# Side-chain changes in a nanobody directed at a Desulfovibrio cupin

Target, a cupin type-2 domain-containing protein from an unclassified Desulfovibrio: MTNQPPYRIADKERILETADARVTVMTLAPGQAIPVHRHSQVTDTTFCLAGIALVQLFDPDEGLRLTTGERAVAPPDRVHRVSNIGTIPCRLLLVQGPGRYDFLSA

Starting binder, a 124-residue nanobody (VHH): QVQLVESGGGLVQAGGSLRLSCAASRRHAGIIWMAWFRQAPGKEREFVAKILKYLGTTTYGDSVKGRFTISRDNAEYLVYLQMDSLKPEDTAVYYCAAGVEPEVGDSAEDFDYWGQGTQVTVSS

In silico complex, binder last:
Amino acid sequence: MTNQPPYRIADKERILETADARVTVMTLAPGQAIPVHRHSQVTDTTFCLAGIALVQLFDPDEGLRLTTGERAVAPPDRVHRVSNIGTIPCRLLLVQGPGRYDFLSA
Amino acid sequence: QVQLVESGGGLVQAGGSLRLSCAASRRHAGIIWMAWFRQAPGKEREFVAKILKYLGTTTYGDSVKGRFTISRDNAEYLVYLQMDSLKPEDTAVYYCAAGVEPEVGDSAEDFDYWGQGTQVTVSS
Repeated sequence: MTNQPPYRIADKERILETADARVTVMTLAPGQAIPVHRHSQVTDTTFCLAGIALVQLFDPDEGLRLTTGERAVAPPDRVHRVSNIGTIPCRLLLVQGPGRYDFLSA
Repeated sequence: QVQLVESGGGLVQAGGSLRLSCAASRRHAGIIWMAWFRQAPGKEREFVAKILKYLGTTTYGDSVKGRFTISRDNAEYLVYLQMDSLKPEDTAVYYCAAGVEPEVGDSAEDFDYWGQGTQVTVSS
């Protein structure tokens, strides 16, 4: 893997946050990615609202292409990556719960 | 690690056709792009074609556009290069390559995994 700076995204809006759940709308410009990571407690459900997203899951390996209305699920501790593989901005709805949110490098 | 294995190379007459295949040693969710490059004796490695694995979007080098077609298996484990209207100047070692970033160009440095190459020889 290349030596990359901290990841960047075009926009992020927190819709809801409780002790037990987090809901965020996120926009990725073409080529942007949420880097490889995992969550220790929450299930991370990613819906595509616009554009084309790729959710890569590891061990076992699976690539899930998302267009509008489709979703992918990363259970607790499942290492995953989310990226915009299209040519326009993609918008994502992230529903993360139940449990306390964290962001752990793989 | 992923291993890429090319097959289908050989000797063919000018004007003929040949189909190359590239297989990954295992499913690798991190691979987003597959590509073909070629290198003729005494020349630099040349971009031939690339395909966005998950969408099927293709790009071709100018010297092969209209004659070569890159495609993928519906299961996304195999990538092909169909080479039609072959010319002696298409003689080269053809390499399969894979990239893990959402965007790649057409430079060899943009790709992360490489096969060993398969020889294609086009005779007059």

The site lay mainly on target strands, spanning G31 to A33, I52 to R65 and R81 to I85 with adjoining loop residues. Numbering runs sequentially along each chain and follows no antibody scheme. All structures and binding outcomes are predictions drawn from modelled interfaces, and none was measured.

In the starting binder's CDR1, R26 formed a salt bridge with target D61, A29 made backbone hydrogen bonds to target Q56 and D61, and I32 rested on target L54. In CDR2, Y54 and L55 covered target I52, L54, G63, R65 and I85. In CDR3, V100 and E101 engaged target R81, while P102 lay against target G31 and S83. Each candidate was built on and compared with the baseline, the best design up to that point.

## CDR3 and CDR1 around target R81 and Q56

When E101Q was introduced into the binder's CDR3, predicted affinity fell sharply. The glutamate had formed a salt bridge with target R81, and with glutamine the complex could not be modelled with confidence. Glutamine is similar in size but neutral, which suggested that the charge mattered.

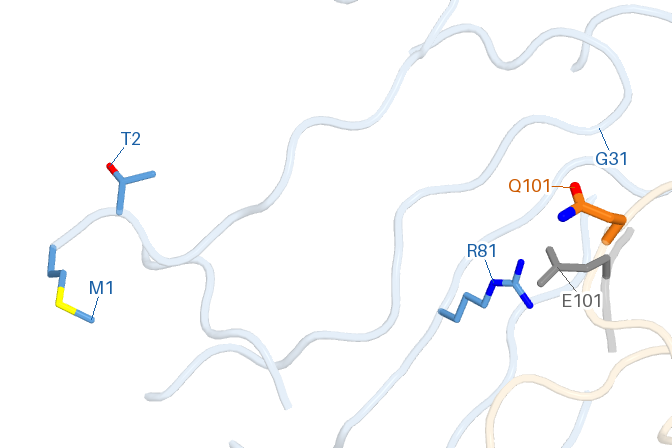
The binder change E101Q near target G31 and R81, with the old side chain in gray, the new one in orange and target residues in blue. The close-ups each come from a single predicted structure, whose polar contacts are dashed; the text counts only contacts that most of the models share.

Compared with the baseline, G30N in CDR1 was predicted to bind far worse. The glycine had only grazed target Q56 and F58, and the candidate had no reliable placement on the target. A polar amide may have been a poor neighbour for the F58 ring.

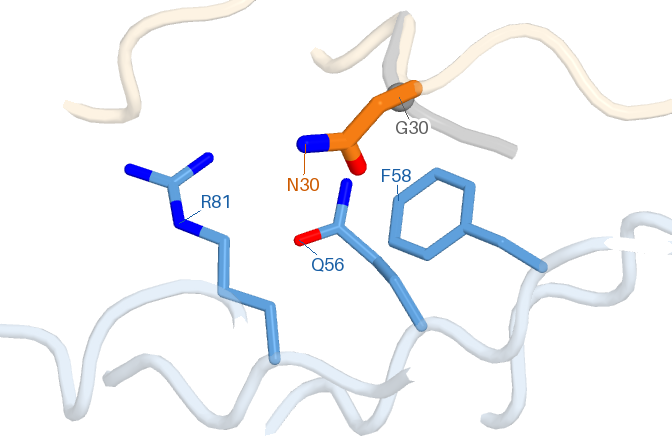
G30N, laid onto the earlier design's pose, with target Q56, F58 and R81.

The next change, E103L in CDR3, greatly helped predicted binding. Leucine brushed target P30 and G31 as lightly as glutamate had, although the neighbouring binder P102 now also packed against target R81. Removing an unpaired charge beside a nonpolar proline may have been favourable, but the contacts hardly accounted for so large a gain. This candidate became the baseline.

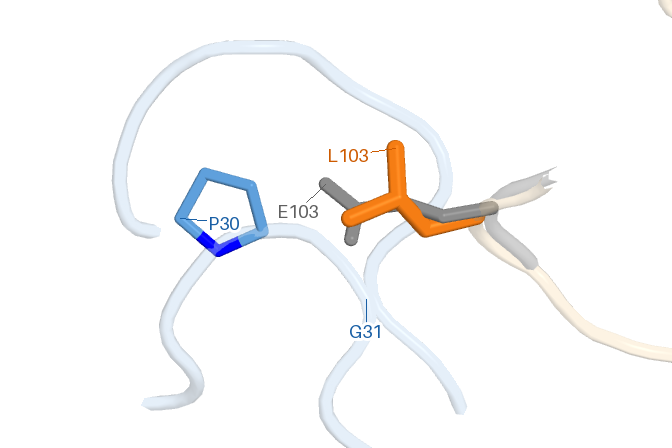
E103L beside target P30 and G31.

Relative to this baseline, I32Y in CDR1 with P102S in CDR3 greatly weakened the predicted association. Binder I32 had packed against target L54 and I85, and binder P102 against target G31, R81 and S83. No dependable pose remained. The bulkier tyrosine or the more flexible, polar serine could each have been responsible.

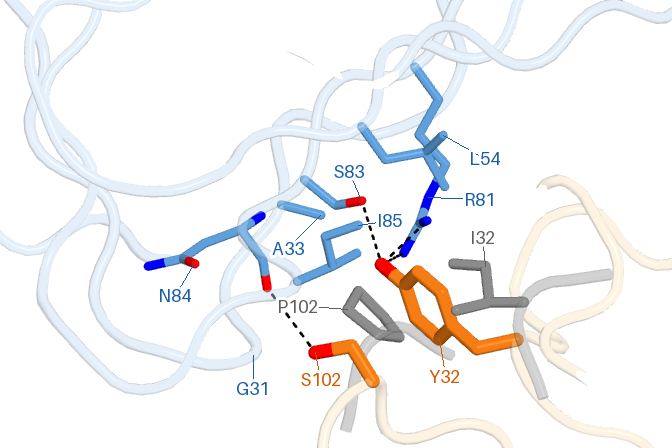
I32Y and P102S, with target residues including G31, L54, R81, S83 and I85.

E101Q, now on the baseline carrying L103, looked like a step backward in predicted binding. This time a pose was obtained, in which glutamine kept only a glancing contact with target R81. Binder L103 settled against target P30 and G31, but CDR1 lost the R26 salt bridge and the A29 hydrogen bonds. Both backgrounds thus pointed to a need for negative charge opposite R81.

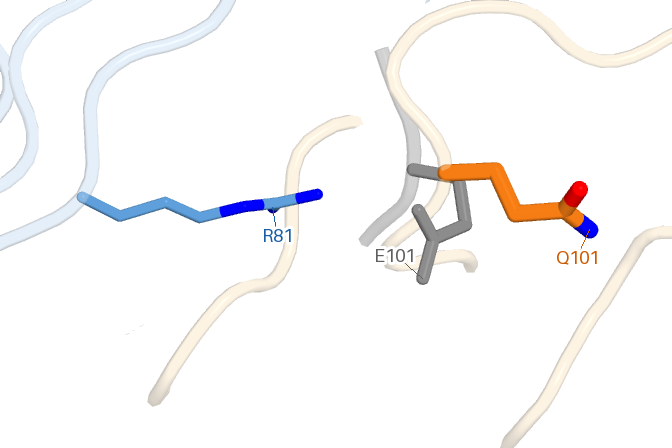
E101Q opposite target R81.

## CDR2 and the rim of the interface

The L52N candidate, altered in the binder's CDR2, was judged worse in predicted binding. Both leucine and asparagine made marginal contact with target I85. Binder P102 gained packing on I85, and binder L103 on target P30 and G31, so the contacts did not explain the decline. The leucine may have helped support its own loop.

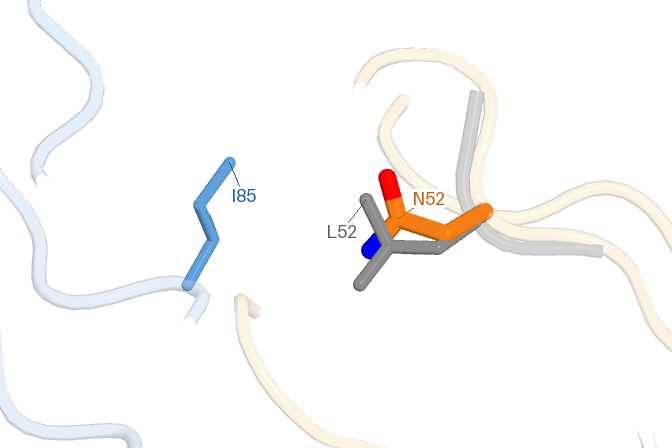
Binder L52N next to target I85.

When Y54H and L55P were placed together in CDR2, predicted affinity dropped steeply. Binder Y54 had lain on target L54 and G63, with a backbone hydrogen bond to R65, while binder L55 had covered target I52 and I85. The candidate could not be positioned with confidence. Histidine offers less hydrophobic surface and proline constrains the backbone, but their effects were not separated.

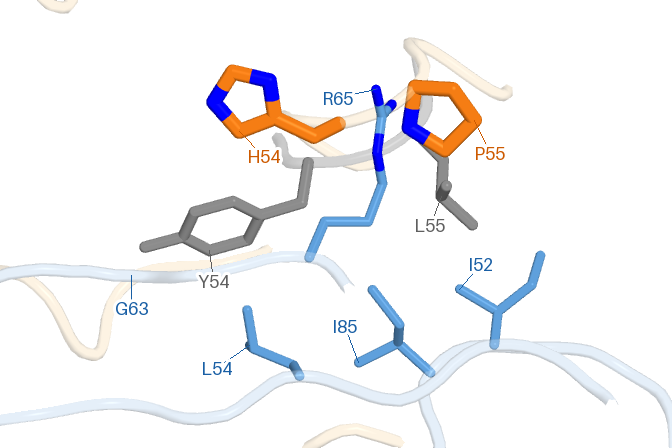
Binder Y54H and L55P, laid onto the earlier design's pose, with target I52, L54, G63, R65 and I85.

Against the baseline, D106L in CDR3 was predicted to bind worse. Neither residue made a persistent contact with the target, although the salt bridge from binder R26 to target D61 disappeared. Any effect was presumably indirect, perhaps through the conformation of CDR3.

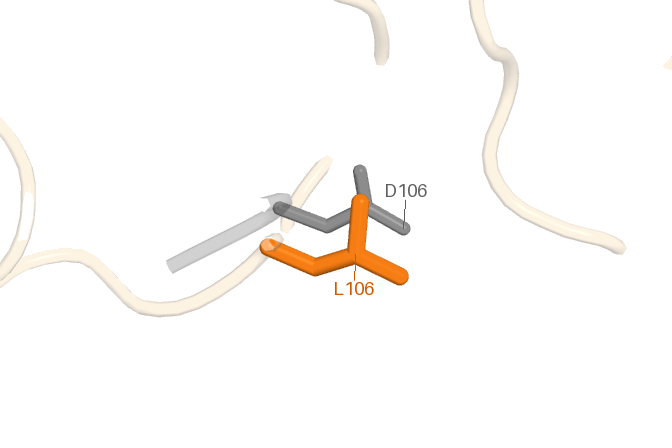
D106L, with no target residue close enough to be drawn.

The pairing of G30L in CDR1 with D110E in CDR3 helped predicted binding. Binder L30 retained the glycine's backbone hydrogen bond to target Q56 and added packing against F58, while binder I32 gained contact with Q56. The gain came despite loss of the R26 salt bridge, the A29 hydrogen bond to target D61 and the P102 contact with target R81.

Binder position 110 had no stable target contact before or after. Leucine against an aromatic ring was therefore the more plausible cause, though it was not tested alone. Both changes joined E103L in the new baseline.

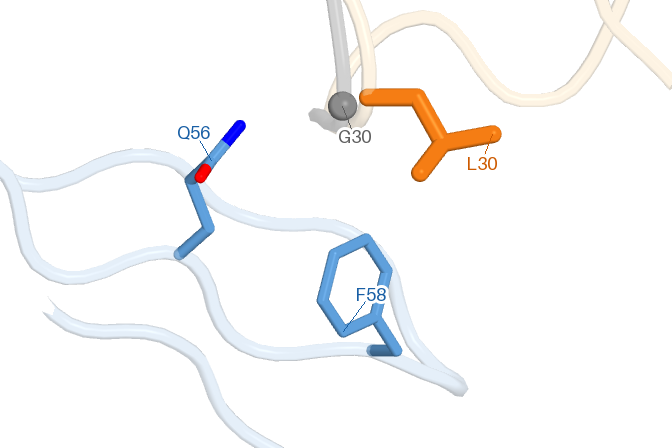
G30L with target Q56 and F58.

Relative to that baseline, L55I in CDR2 with D106N in CDR3 markedly weakened the predicted association. Binder L55 had reached target I52, R65 and I85, whereas isoleucine, which branches closer to the backbone, no longer reached I52. Binder position 106 stayed clear of the target. Because D106L had also been unfavourable, loss of the aspartate may have contributed as well.

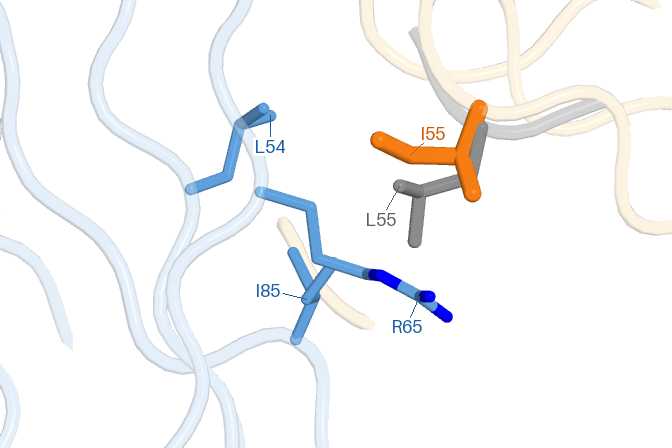
L55I, with the old binder laid onto the new pose, near target L54, R65 and I85.

## The loops over the target's central strand

The CDR1 change I31E looked like a large step backward in predicted binding. Either side chain only skimmed target Q56, yet binder A29 lost its packing on target E62, and binder Y54 its hydrogen bond to target R65. The isoleucine may have stabilised the loop in a way that a charged residue could not.

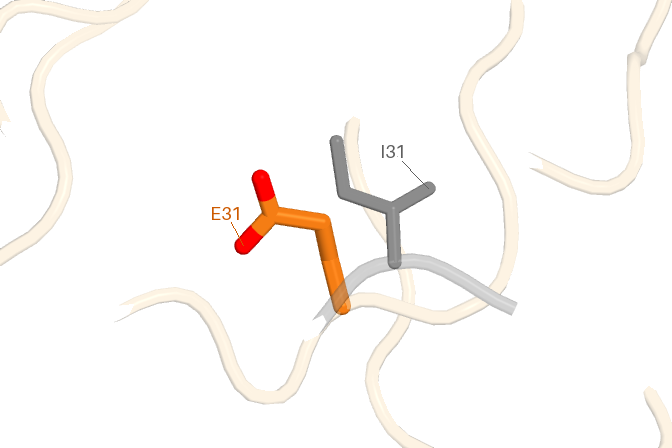
I31E, with no target residue near enough to be shown.

The candidate combining L52A in CDR2 with P102A in CDR3 was assessed as worse in predicted binding. Binder A52 lost the leucine's faint contact with target I85, and binder A102 kept target G31 but exchanged S83 for I85. Packing of binder A29 on target E62 and binder L55 on target R65 also disappeared. The smaller side chains may have loosened the loops, though neither could be singled out.

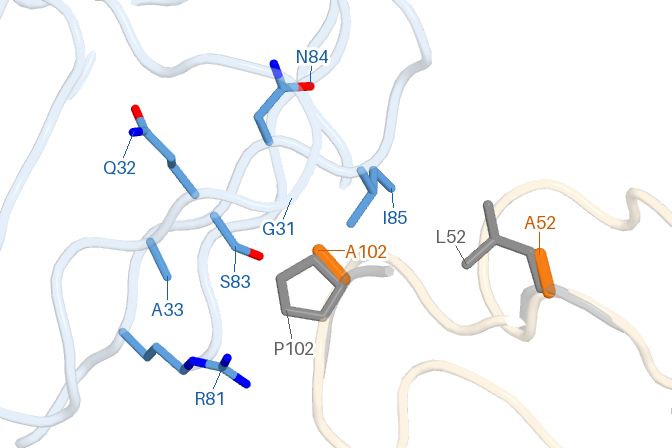
Binder P102A and L52A, with target residues including G31, R81, S83 and I85.

With R27T and I32R introduced into CDR1, predicted affinity fell far below the baseline. Binder R27 had been at the fringe of target F58 and D61, whereas binder I32 had packed against target L54 and Q56. No credible pose emerged. A long, charged arginine on that leucine was the likelier problem, although R27T was not tested separately.

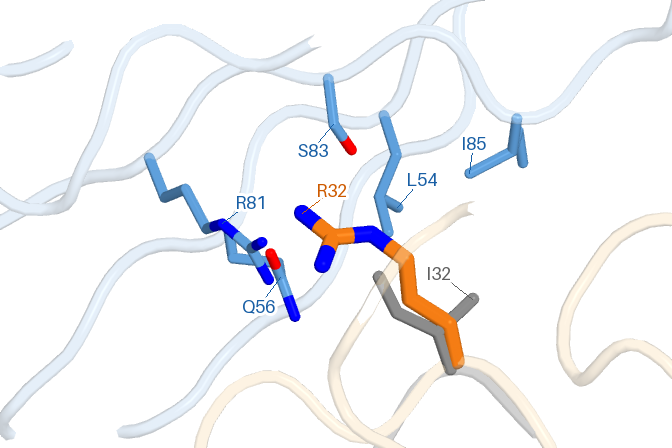
I32R, laid onto the earlier design's pose, with target residues including L54, Q56 and R81.

Compared with the baseline, Y54E in the binder's CDR2 was predicted to bind worse. Glutamate still touched target L54 but lost the tyrosine's packing on G63 and its backbone hydrogen bond to R65. Binder I32 also lost contact with target Q56. No salt bridge to R65 appeared, and the flat ring seemed better suited to this surface than a carboxylate.

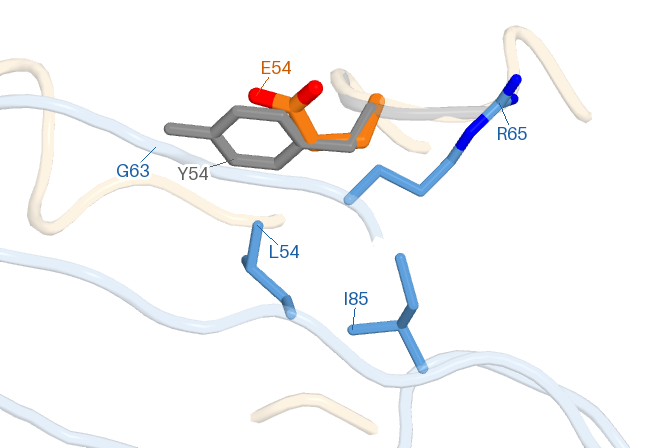
Binder Y54E with target L54, G63, R65 and I85.

The single CDR1 change I32S severely hurt predicted binding. The isoleucine had covered target L54 and Q56, and serine left no trustworthy pose. This isolated the importance of binder position 32, where a small polar group probably could not replace the hydrophobic packing. The earlier candidates containing tyrosine or arginine there were consistent with that reading.

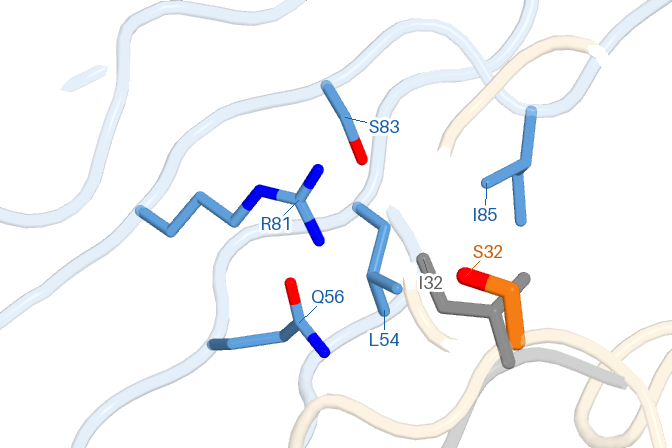
I32S, laid onto the earlier design's pose, with target residues including L54, Q56 and I85.

Relative to the baseline, Y54W in CDR2 with P102V in CDR3 substantially weakened the predicted association. The pose shifted. Tryptophan kept the tyrosine's contacts with target L54 and G63 and spread onto Q56, F58, D61 and E62, but lost the hydrogen bond to R65. Valine kept the proline's contacts with target G31 and S83 and added I85.

Binder R27 gained a salt bridge with target D59, and binder L55 gained packing on target L54 and G63. However, binder A29 lost its hold on target Q56, D61 and E62. The larger ring may have displaced CDR1, although a role for the valine could not be excluded.

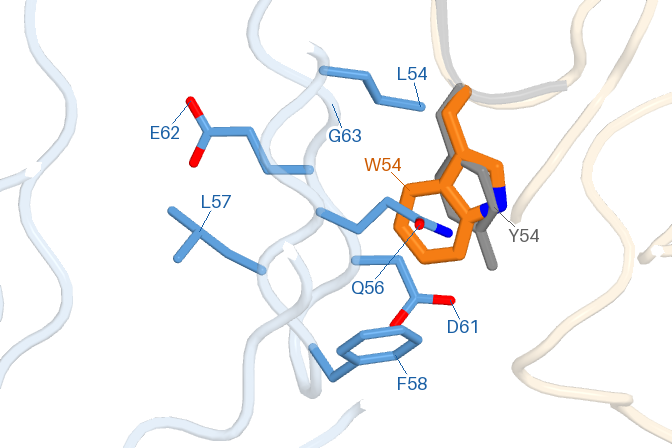
Binder Y54W, with the old binder laid onto the new pose, among target L54, Q56, F58, D61, E62 and G63.

## The resulting interface

The best design carried G30L, E103L and D110E. It was predicted to bind far better than the starting nanobody, and its modelled interface was of moderate confidence.

Final binder: QVQLVESGGGLVQAGGSLRLSCAASRRHALIIWMAWFRQAPGKEREFVAKILKYLGTTTYGDSVKGRFTISRDNAEYLVYLQMDSLKPEDTAVYYCAAGVEPLVGDSAEEFDYWGQGTQVTVSS

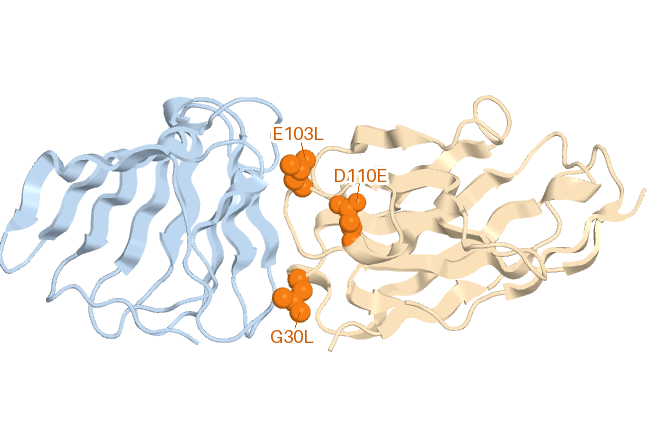
The whole final complex, with the target in pale blue, the binder in pale orange and side chains that differ from the start as orange spheres.

The predictions favoured a largely hydrophobic binder surface anchored by an acidic residue, E101, opposite target R81. Beside that anchor, binder V100 supplied a backbone hydrogen bond and P102 fitted against target G31 and S83, while leucine was preferred to glutamate at binder position 103. In CDR1, the favoured arrangement had A29 and L30 hydrogen-bonded through their backbones to target Q56 and packed on F58, with aliphatic I32 over target L54. In CDR2, it had the Y54 ring on target L54 and G63, and L55 reaching target I52, R65 and I85. The evidence for binder L30, L55 and P102 came only from paired changes.

The predictions disfavoured neutralising binder E101, placing small polar residues at binder positions 30 or 32, and putting glutamate at binder positions 31 or 54. They also favoured retaining binder I31, L52 and D106, despite little or no direct contact. The salt bridge to target D61 appeared dispensable, and broader contact brought no predicted benefit when it came with a shifted pose.